Target, isopentenyl-diphosphate delta-isomerase from Bacteroidota: MKPIQNVVLVNEQDVALGKMEKLEAHIKGQLHRAFSIFIFNTDGELLLQKRADEKYHSGGLWTNTCCGHPEPGEVITSAAAKRLNEEMGMLCDLKFGFKFLYKENVGNHLTEHEVDHVFFGISNNLPDINEDEVSAYRYVSWEELKDEMNDVPDTFTEWFKIIYEKAFDFFRVTEKFLSKSAA

Starting design, a minibinder of 69 residues: NLSEEEKEEIKKEALKLIKNKTIEEIVKYVQKKVKEYGEDYLAFFVRTLFQNGYQDKASEIAKQALAAQ

Predicted starting complex, target first:
Amino acid sequence: MKPIQNVVLVNEQDVALGKMEKLEAHIKGQLHRAFSIFIFNTDGELLLQKRADEKYHSGGLWTNTCCGHPEPGEVITSAAAKRLNEEMGMLCDLKFGFKFLYKENVGNHLTEHEVDHVFFGISNNLPDINEDEVSAYRYVSWEELKDEMNDVPDTFTEWFKIIYEKAFDFFRVTEKFLSKSAA
Amino acid sequence: NLSEEEKEEIKKEALKLIKNKTIEEIVKYVQKKVKEYGEDYLAFFVRTLFQNGYQDKASEIAKQALAAQ
């Protein structure tokens, strides 16, 4: 039995309005706070995860490195680092990139309606996946991913199809800034 | 490296240009500035636009600016 998880309900300006149980928020399509993580290696390849088949929605589909939801009162950067470690067995410095508002049906009568905090990291490490959550991983180049999106888009999650180009464009112009220490 | 004063000026410029100029005009402006201030200019300019809700335009500016390098 999994513990109940709440998400932070927000308005479009990312102002906290309250909380709601995670599944209920997705059933009702309520706008809530989320995070996405994009880890690139030093060759500029993006680390993808394949969602475990048992996930409540989008099981068996490829997506960005890691996603999740901060709980009420949780610092979002800590939530992102914790989730990355739980799902992918990775520790990586994460830098905030931008917020992204979206709403998409994700099947099984669920809607993702999120102010998504997008984080970036650079690592050459191989993940140690949690097989309860993640069934596979791979690093992909832009060219490989672009070709796959053209050829087999339905193997990817809905949110990843919306954000992947923006994430690559952001990373490629900012990667030297992301790799510099804050010295 | 960009000073904090330079970063603030880039932010003001980016937000002004995105409201008043075409993507082609912005790319040409940014490419000229990159020659003057280096690639950190492009990075901060594009980051500013992404962070202020201009993700689609920022992504296109990034594509075109990188393709010309």
């Amino acid at each position: 039995m999994k513990p109940i998880q709440n998400v932070v309900l927000v308005n479009e300006q990312d102002v906290a309005l309250g909380k709601m149980e995670k599944l209920e928020a997705h059933i009702k399509g309520q706008l809530h706070r989320a995070f996405s993580i994009f880890i690139f290696n030093t060759d500029g390849e993006l680390l993808l995860q394949k969602r475990a088949d048992e996930k409540y929605h989008s099981g068996g589909l490829w997506t960005n490195t890691c996603c999740g939801h901060p709980e009420p009162g949780e610092v979002i950067t800590s939530a992102a680092a914790k989730r990355l470690n739980e799902e992918m067995g990775m520790l990586c410095d994460l830098k905030f990139g931008f917020k992204f508002l979206y709403k998409e049906n994700v099947g099984n009568h669920l809607t993702e309606h999120e102010v998504d905090h997008v984080f970036f990291g650079i690592s050459n490490n191989l993940p140690d996946i949690n097989e309860d959550e993640v069934s596979a991983y791979r690093y992909v180049s832009w060219e490989e991913l672009k070709d796959e999106m053209n050829d087999v888009p339905d193997t990817f999650t809905e949110w990843f199809k919306i954000i992947y180009e923006k994430a690559f464009d952001f990373f490629r112009v900012t990667e030297k800034f992301l790799s510099k220490s804050a010295a | 490296n960009l000073s904090e004063e330079e970063k603030e000026e880039i932010k003001k410029e980016a937000l002004k240009l995105i409201k008043n100029k075409t993507i082609e005009e912005i790319v040409k402006y940014v490419q000229k500035k990159v020659k003057e201030y280096g690639e950190d200019y492009l990075a901060f300019f594009v980051r500013t636009l992404f962070q202020n809700g201009y993700q689609d335009k920022a992504s296109e500016i990034a594509k075109q600016a990188l393709a010309a390098q």

The site combines a target strand, F96 to F100, with a helical stretch from E165 to K180, and it presents both aromatic and charged side chains. The binder meets it with helices 3 and 4. Each step is compared with the template, the best design up to that point. All structures and changes in binding come from computation, and none has been confirmed by measurement.

## Step 1: Position 42

L to A at position 42, in helix 3, is predicted to impair binding. The leucine rests against the target's V173, which the alanine only grazes, although the binder's A43 now reaches that valine. These contacts alone do not establish the cause, and the template is unchanged.

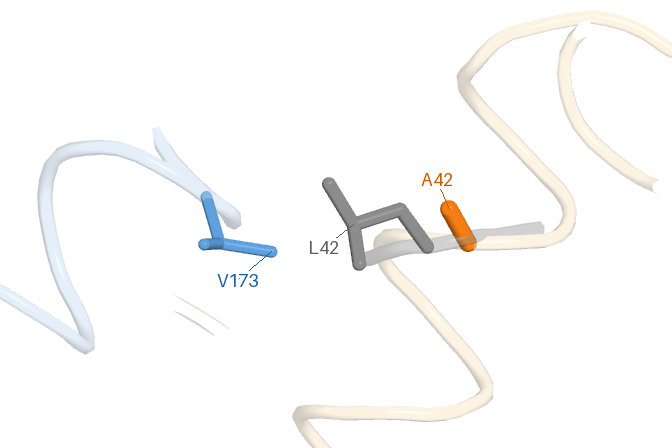
L to A at position 42 beside the target's V173, with the old side chain gray, the new one orange and target residues blue. Dashes in these pictures mark polar contacts in a single prediction; the text counts only contacts that most of the models share.

## Step 2: Position 46

V to Y at position 46, in helix 3, is strongly disfavored by the calculation and is dropped. The valine packs against the target's V173, whereas the tyrosine variant has no reliable bound pose. A phenol ring is probably too bulky for this space.

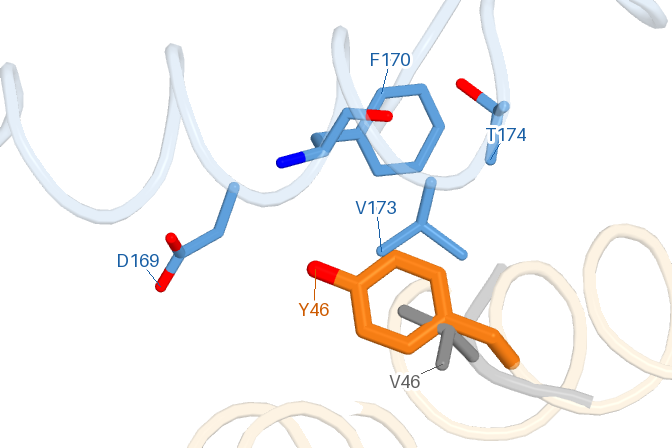
V to Y at position 46, with the target's D169, F170, V173 and T174.

## Step 3: Positions 50, 56 and 63

F to T at position 50, D to N at 56 and K to M at 63 are together predicted to be very damaging. In the template, F50 lies against the target's F98, K166 and F170, while D56 and K63 form salt bridges with its K166 and D169. The variant cannot be placed with confidence and is discarded. It gives up an aromatic ring and both charges at once, so their costs cannot be separated.

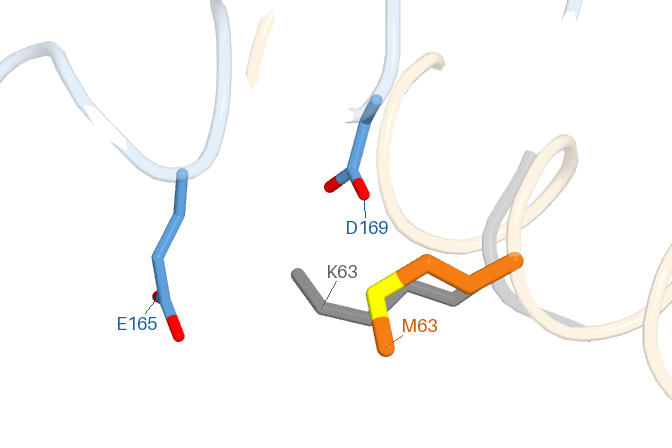
K to M at position 63, laid onto the earlier design's pose, near the target's E165 and D169.

## Step 4: Position 7

K to I at position 7, in helix 1, is predicted to improve binding. Neither residue touches the target consistently, but the binder's F44 gains contact with the target's F177. The effect may be indirect, with isoleucine settling the nonpolar surface nearby. This variant becomes the template.

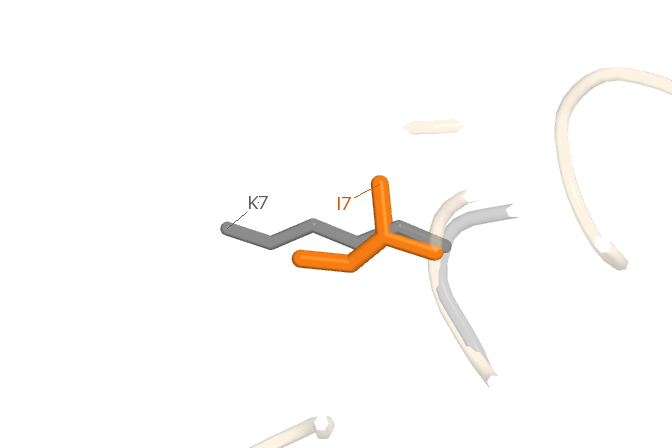
K to I at position 7, with no target residue close enough to draw.

## Step 5: Positions 42, 51 and 59

With L to F at position 42, Q to I at 51 and S to Q at 59, predicted affinity is much lower. In the template, L42 touches the target's V173, Q51 lies on F96 and F98 and hydrogen-bonds to the G97 backbone, and S59 hydrogen-bonds to D169. Isoleucine has no side-chain group for hydrogen bonding, but with no trustworthy pose, the fault cannot be located. The template stands.

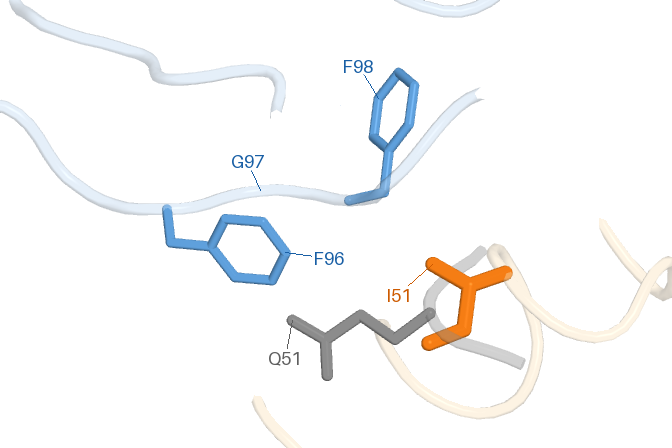
Q to I at position 51, with the target's F96, G97 and F98.

## Step 6: Positions 43, 47 and 63

A to W at position 43, R to L at 47 and K to R at 63 are predicted to impair binding severely. Where alanine meets the target's F177, tryptophan also covers V173 and T174. L47 retains the contact with F170 and R63 the salt bridge with D169, but the binder's Q55 leaves F100. The large indole may shift the binder, though it is not tested alone. None of these mutations is kept.

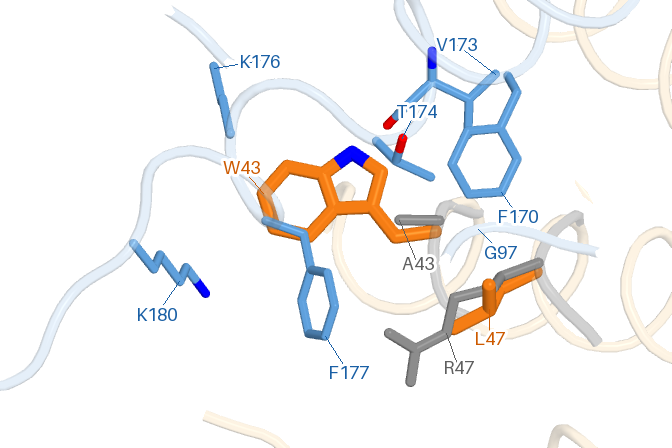
A to W at position 43 and R to L at 47, among target residues including F170, V173, T174 and F177.

## Step 7: Position 55

Q to L at position 55, in helix 4, is favored by the calculation. Both side chains pack against the target's F98, F100 and K166, and only glutamine hydrogen-bonds to the K99 backbone. A nonpolar side chain apparently suits the rings and the lysine's hydrocarbon stem well enough to outweigh that bond. L55 joins the template.

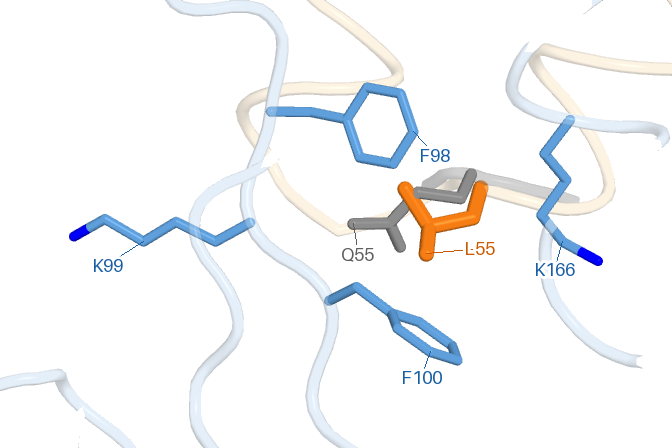
Q to L at position 55, with the target's F98, K99, F100 and K166.

## Step 8: Positions 40, 47 and 50

D to E at position 40, R to I at 47 and F to L at 50 lower predicted affinity sharply. Residue 40 stays on the target's F177, and residue 47 adds T174 to its contact with F170. L50 keeps F98 and F170 but loses K166. The binder's Q51 also leaves F98, and its K63 no longer forms a salt bridge with D169. These losses suggest a poorer overall fit, and the set is rejected.

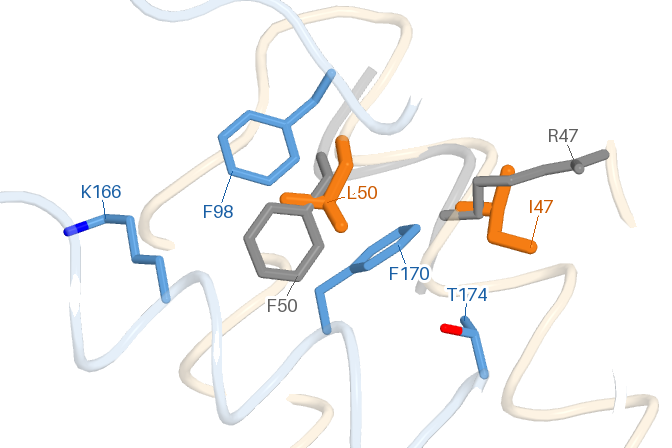
F to L at position 50 and R to I at 47, with the target's F98, K166, F170 and T174.

## Step 9: Position 44

F to V at position 44, in helix 3, is predicted to be tolerated. Valine touches the target's F177 as phenylalanine does, so this contact seems not to need a ring. With no gain, the template keeps F44.

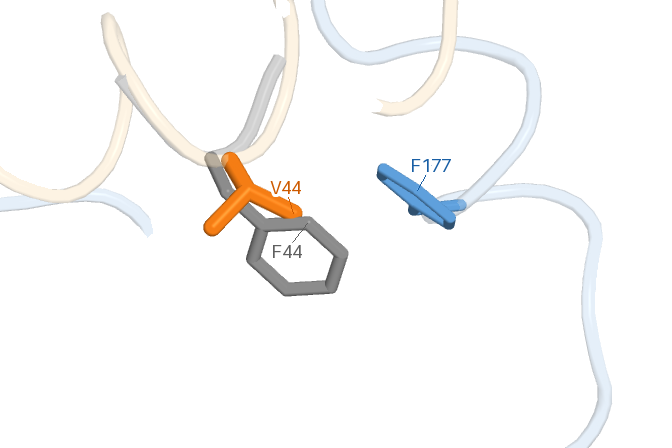
F to V at position 44 beside the target's F177.

## Step 10: Position 44 again

F to I at position 44 leaves predicted affinity about the same. Isoleucine also packs against the target's F177, which suggests that nonpolar side chains of several sizes serve here. The template does not change.

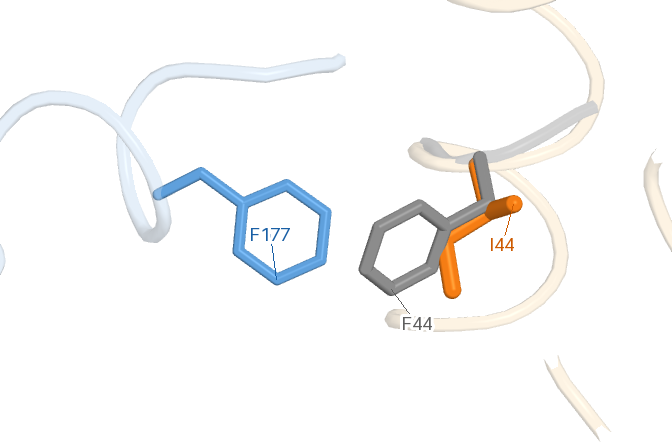
F to I at position 44 beside the target's F177.

## Step 11: Position 17

L to M at position 17, in helix 1, is neutral in the calculation and is not adopted. Neither residue has a lasting contact with the target. The binder's Q51 slips off the target's F98 at no evident cost.

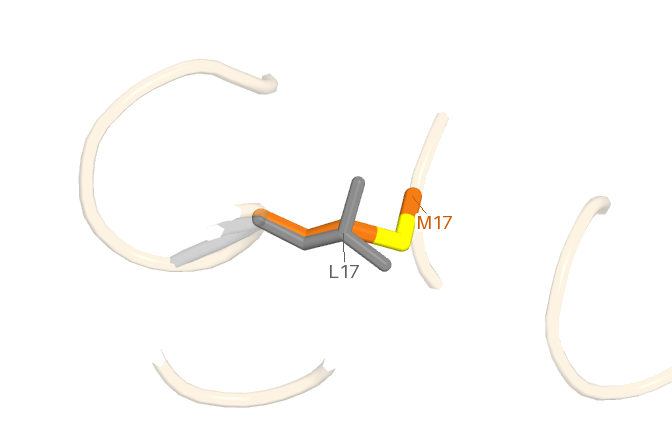
L to M at position 17, with no target residue within drawing range.

## Step 12: Positions 40, 43 and 51

D to E at position 40, A to E at 43 and Q to S at 51 are jointly disfavored by the calculation. Residue 40 still touches the target's F177, and residue 43 its T174 and F177, but S51 loses the packing and the backbone hydrogen bond along the strand. The binder's F44 leaves F177 and its F50 leaves K166, while R47 gains T174. Either the short serine or the new charge beside a ring could contribute. The template is retained.

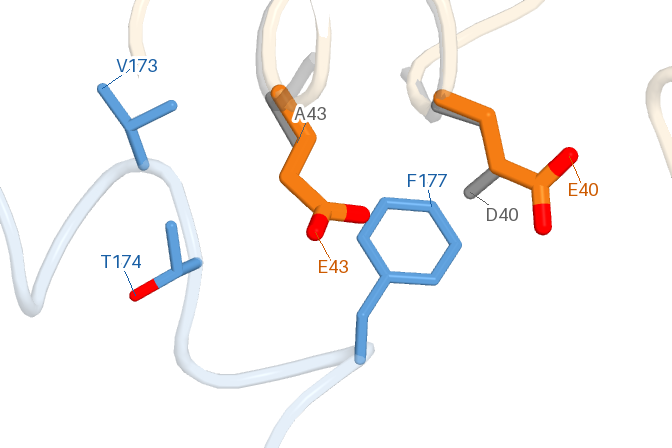
A to E at position 43 and D to E at 40, with the target's V173, T174 and F177.

## Step 13: Position 39

E to D at position 39, in helix 3, makes little difference to predicted binding. Aspartate forms a salt bridge with the target's K176, where this template's glutamate has no steady partner. Such a pair may gain little in competition with water, and E39 stays.

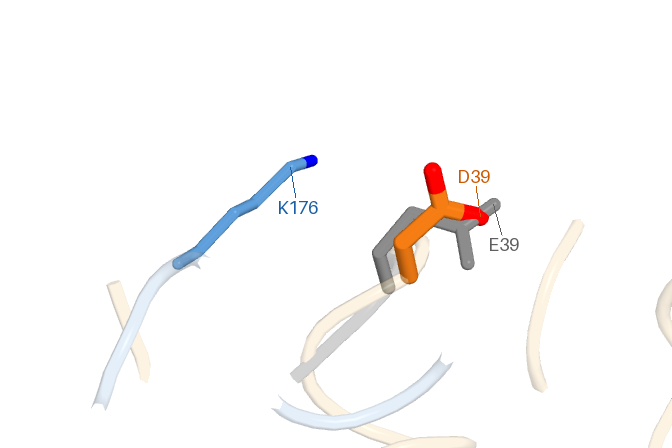
E to D at position 39 beside the target's K176.

## Step 14: Positions 42, 44 and 62

L to F at position 42, F to Y at 44 and A to N at 62 are predicted to be highly damaging. Residues 42 and 44 remain on the target's V173 and F177, and N62 presses on V173, which alanine only brushes. The binder's A43, Q51 and S59 lose packing against T174, F98 and D169 respectively, while R47 gains T174. Crowding around V173 is a plausible cause, and the variant is set aside.

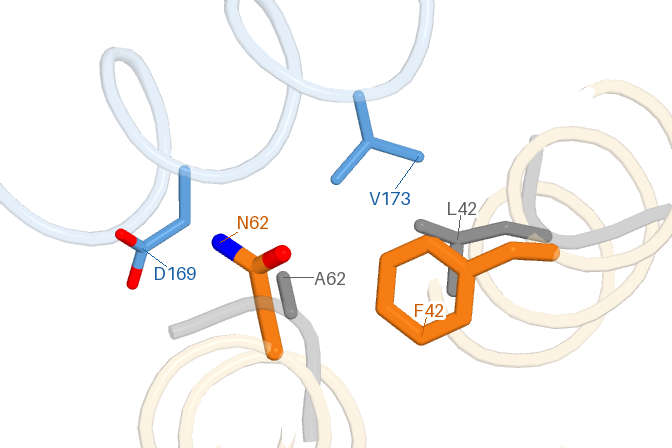
A to N at position 62 and L to F at 42, with the target's D169 and V173.

## Step 15: Positions 24, 44 and 47

E to D at position 24, F to V at 44 and R to M at 47 are predicted to be advantageous. Residue 24, in helix 2, has no steady target contact in either form, and residue 44 remains on the target's F177. Methionine keeps arginine's contact with F170 and also reaches F177, while the binder's D40 gains a salt bridge with K180. A flexible, uncharged chain may suit these rings, but M47 is never tested alone, and V44 by itself is neutral. All three mutations enter the template.

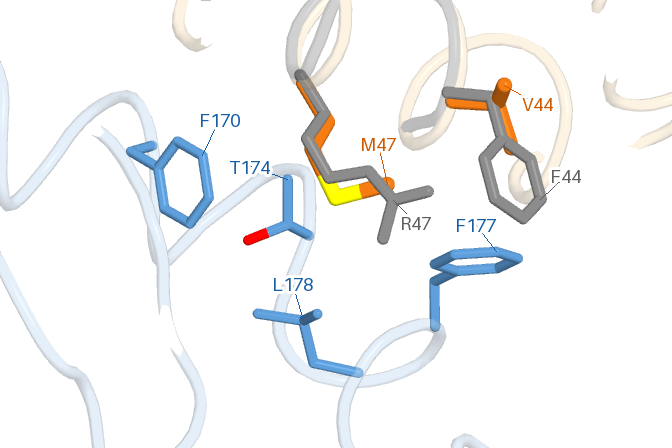
R to M at position 47 and F to V at 44, with the target's F170, T174, F177 and L178.

## Step 16: Position 42

L to S at position 42 is predicted to be tolerated, with no gain, so L42 stays. Serine scarcely reaches the target's V173. The binder's A43 leaves V173 and its F50 leaves K166, while A62 gains D169. Alanine makes a similarly faint contact yet is disfavored on an earlier template, a difference the contacts do not explain.

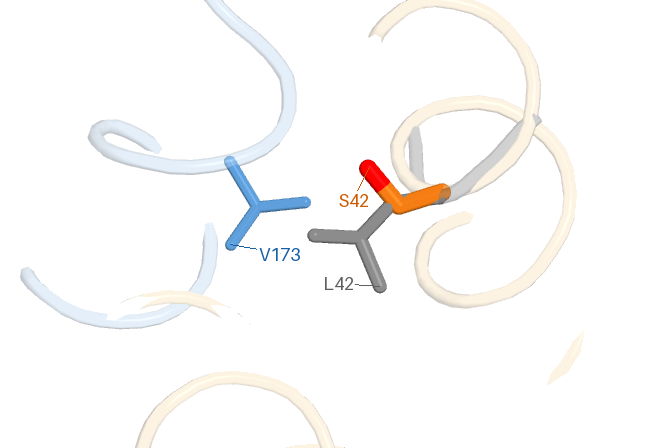
L to S at position 42 beside the target's V173.

## Step 17: Position 59

With S to N at position 59, in helix 4, predicted affinity is lower. Asparagine keeps the hydrogen bond to the target's D169 but packs against K166 instead. The binder's K63 loses its packing and salt bridge with D169, and A43 leaves V173. The larger amide seems to disturb its neighbors, and S59 is retained.

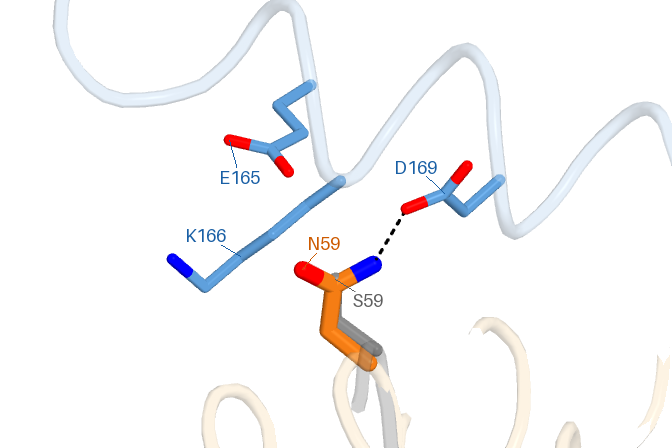
S to N at position 59, with the target's E165, K166 and D169.

## What the site asks of a binder

The best design is the template from step 15, carrying I7, D24, V44, M47 and L55. Its predicted affinity is much higher than that of the starting design, and its interface is modelled with confidence.

Final design: NLSEEEIEEIKKEALKLIKNKTIDEIVKYVQKKVKEYGEDYLAVFVMTLFQNGYLDKASEIAKQALAAQ

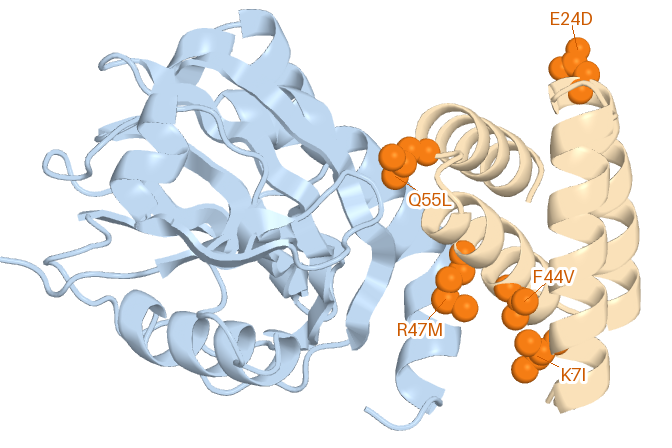
The final complex, with the target pale blue, the binder pale orange and the side chains that differ from the start as orange spheres.

The predictions favor nonpolar cover for the target's aromatic residues. The binder's F50 and L55 lie against F98 and the stem of K166, and F50 and M47 cover F170. A43, V44, M47 and, in the final model, I7 gather around F177. Position 44 accepts phenylalanine, valine or isoleucine. The target's V173 is met by the binder's L42, A43, V46 and L66, with compact valine favored over tyrosine at 46.

Polar contacts border this patch. The binder's Q51 hydrogen-bonds to the G97 backbone, and a small serine at 59 is favored over asparagine beside D169. The binder's D40, D56 and K63 pair with the target's K180, K166 and E165/D169 respectively, although their individual worth is untested. Either acid serves at 39, near K176.

The calculation disfavors every variant that adds a large ring near V173, replaces F50 or replaces Q51. Apart from tyrosine at 46, these mutations occur only in combinations, so they are best read as cautions.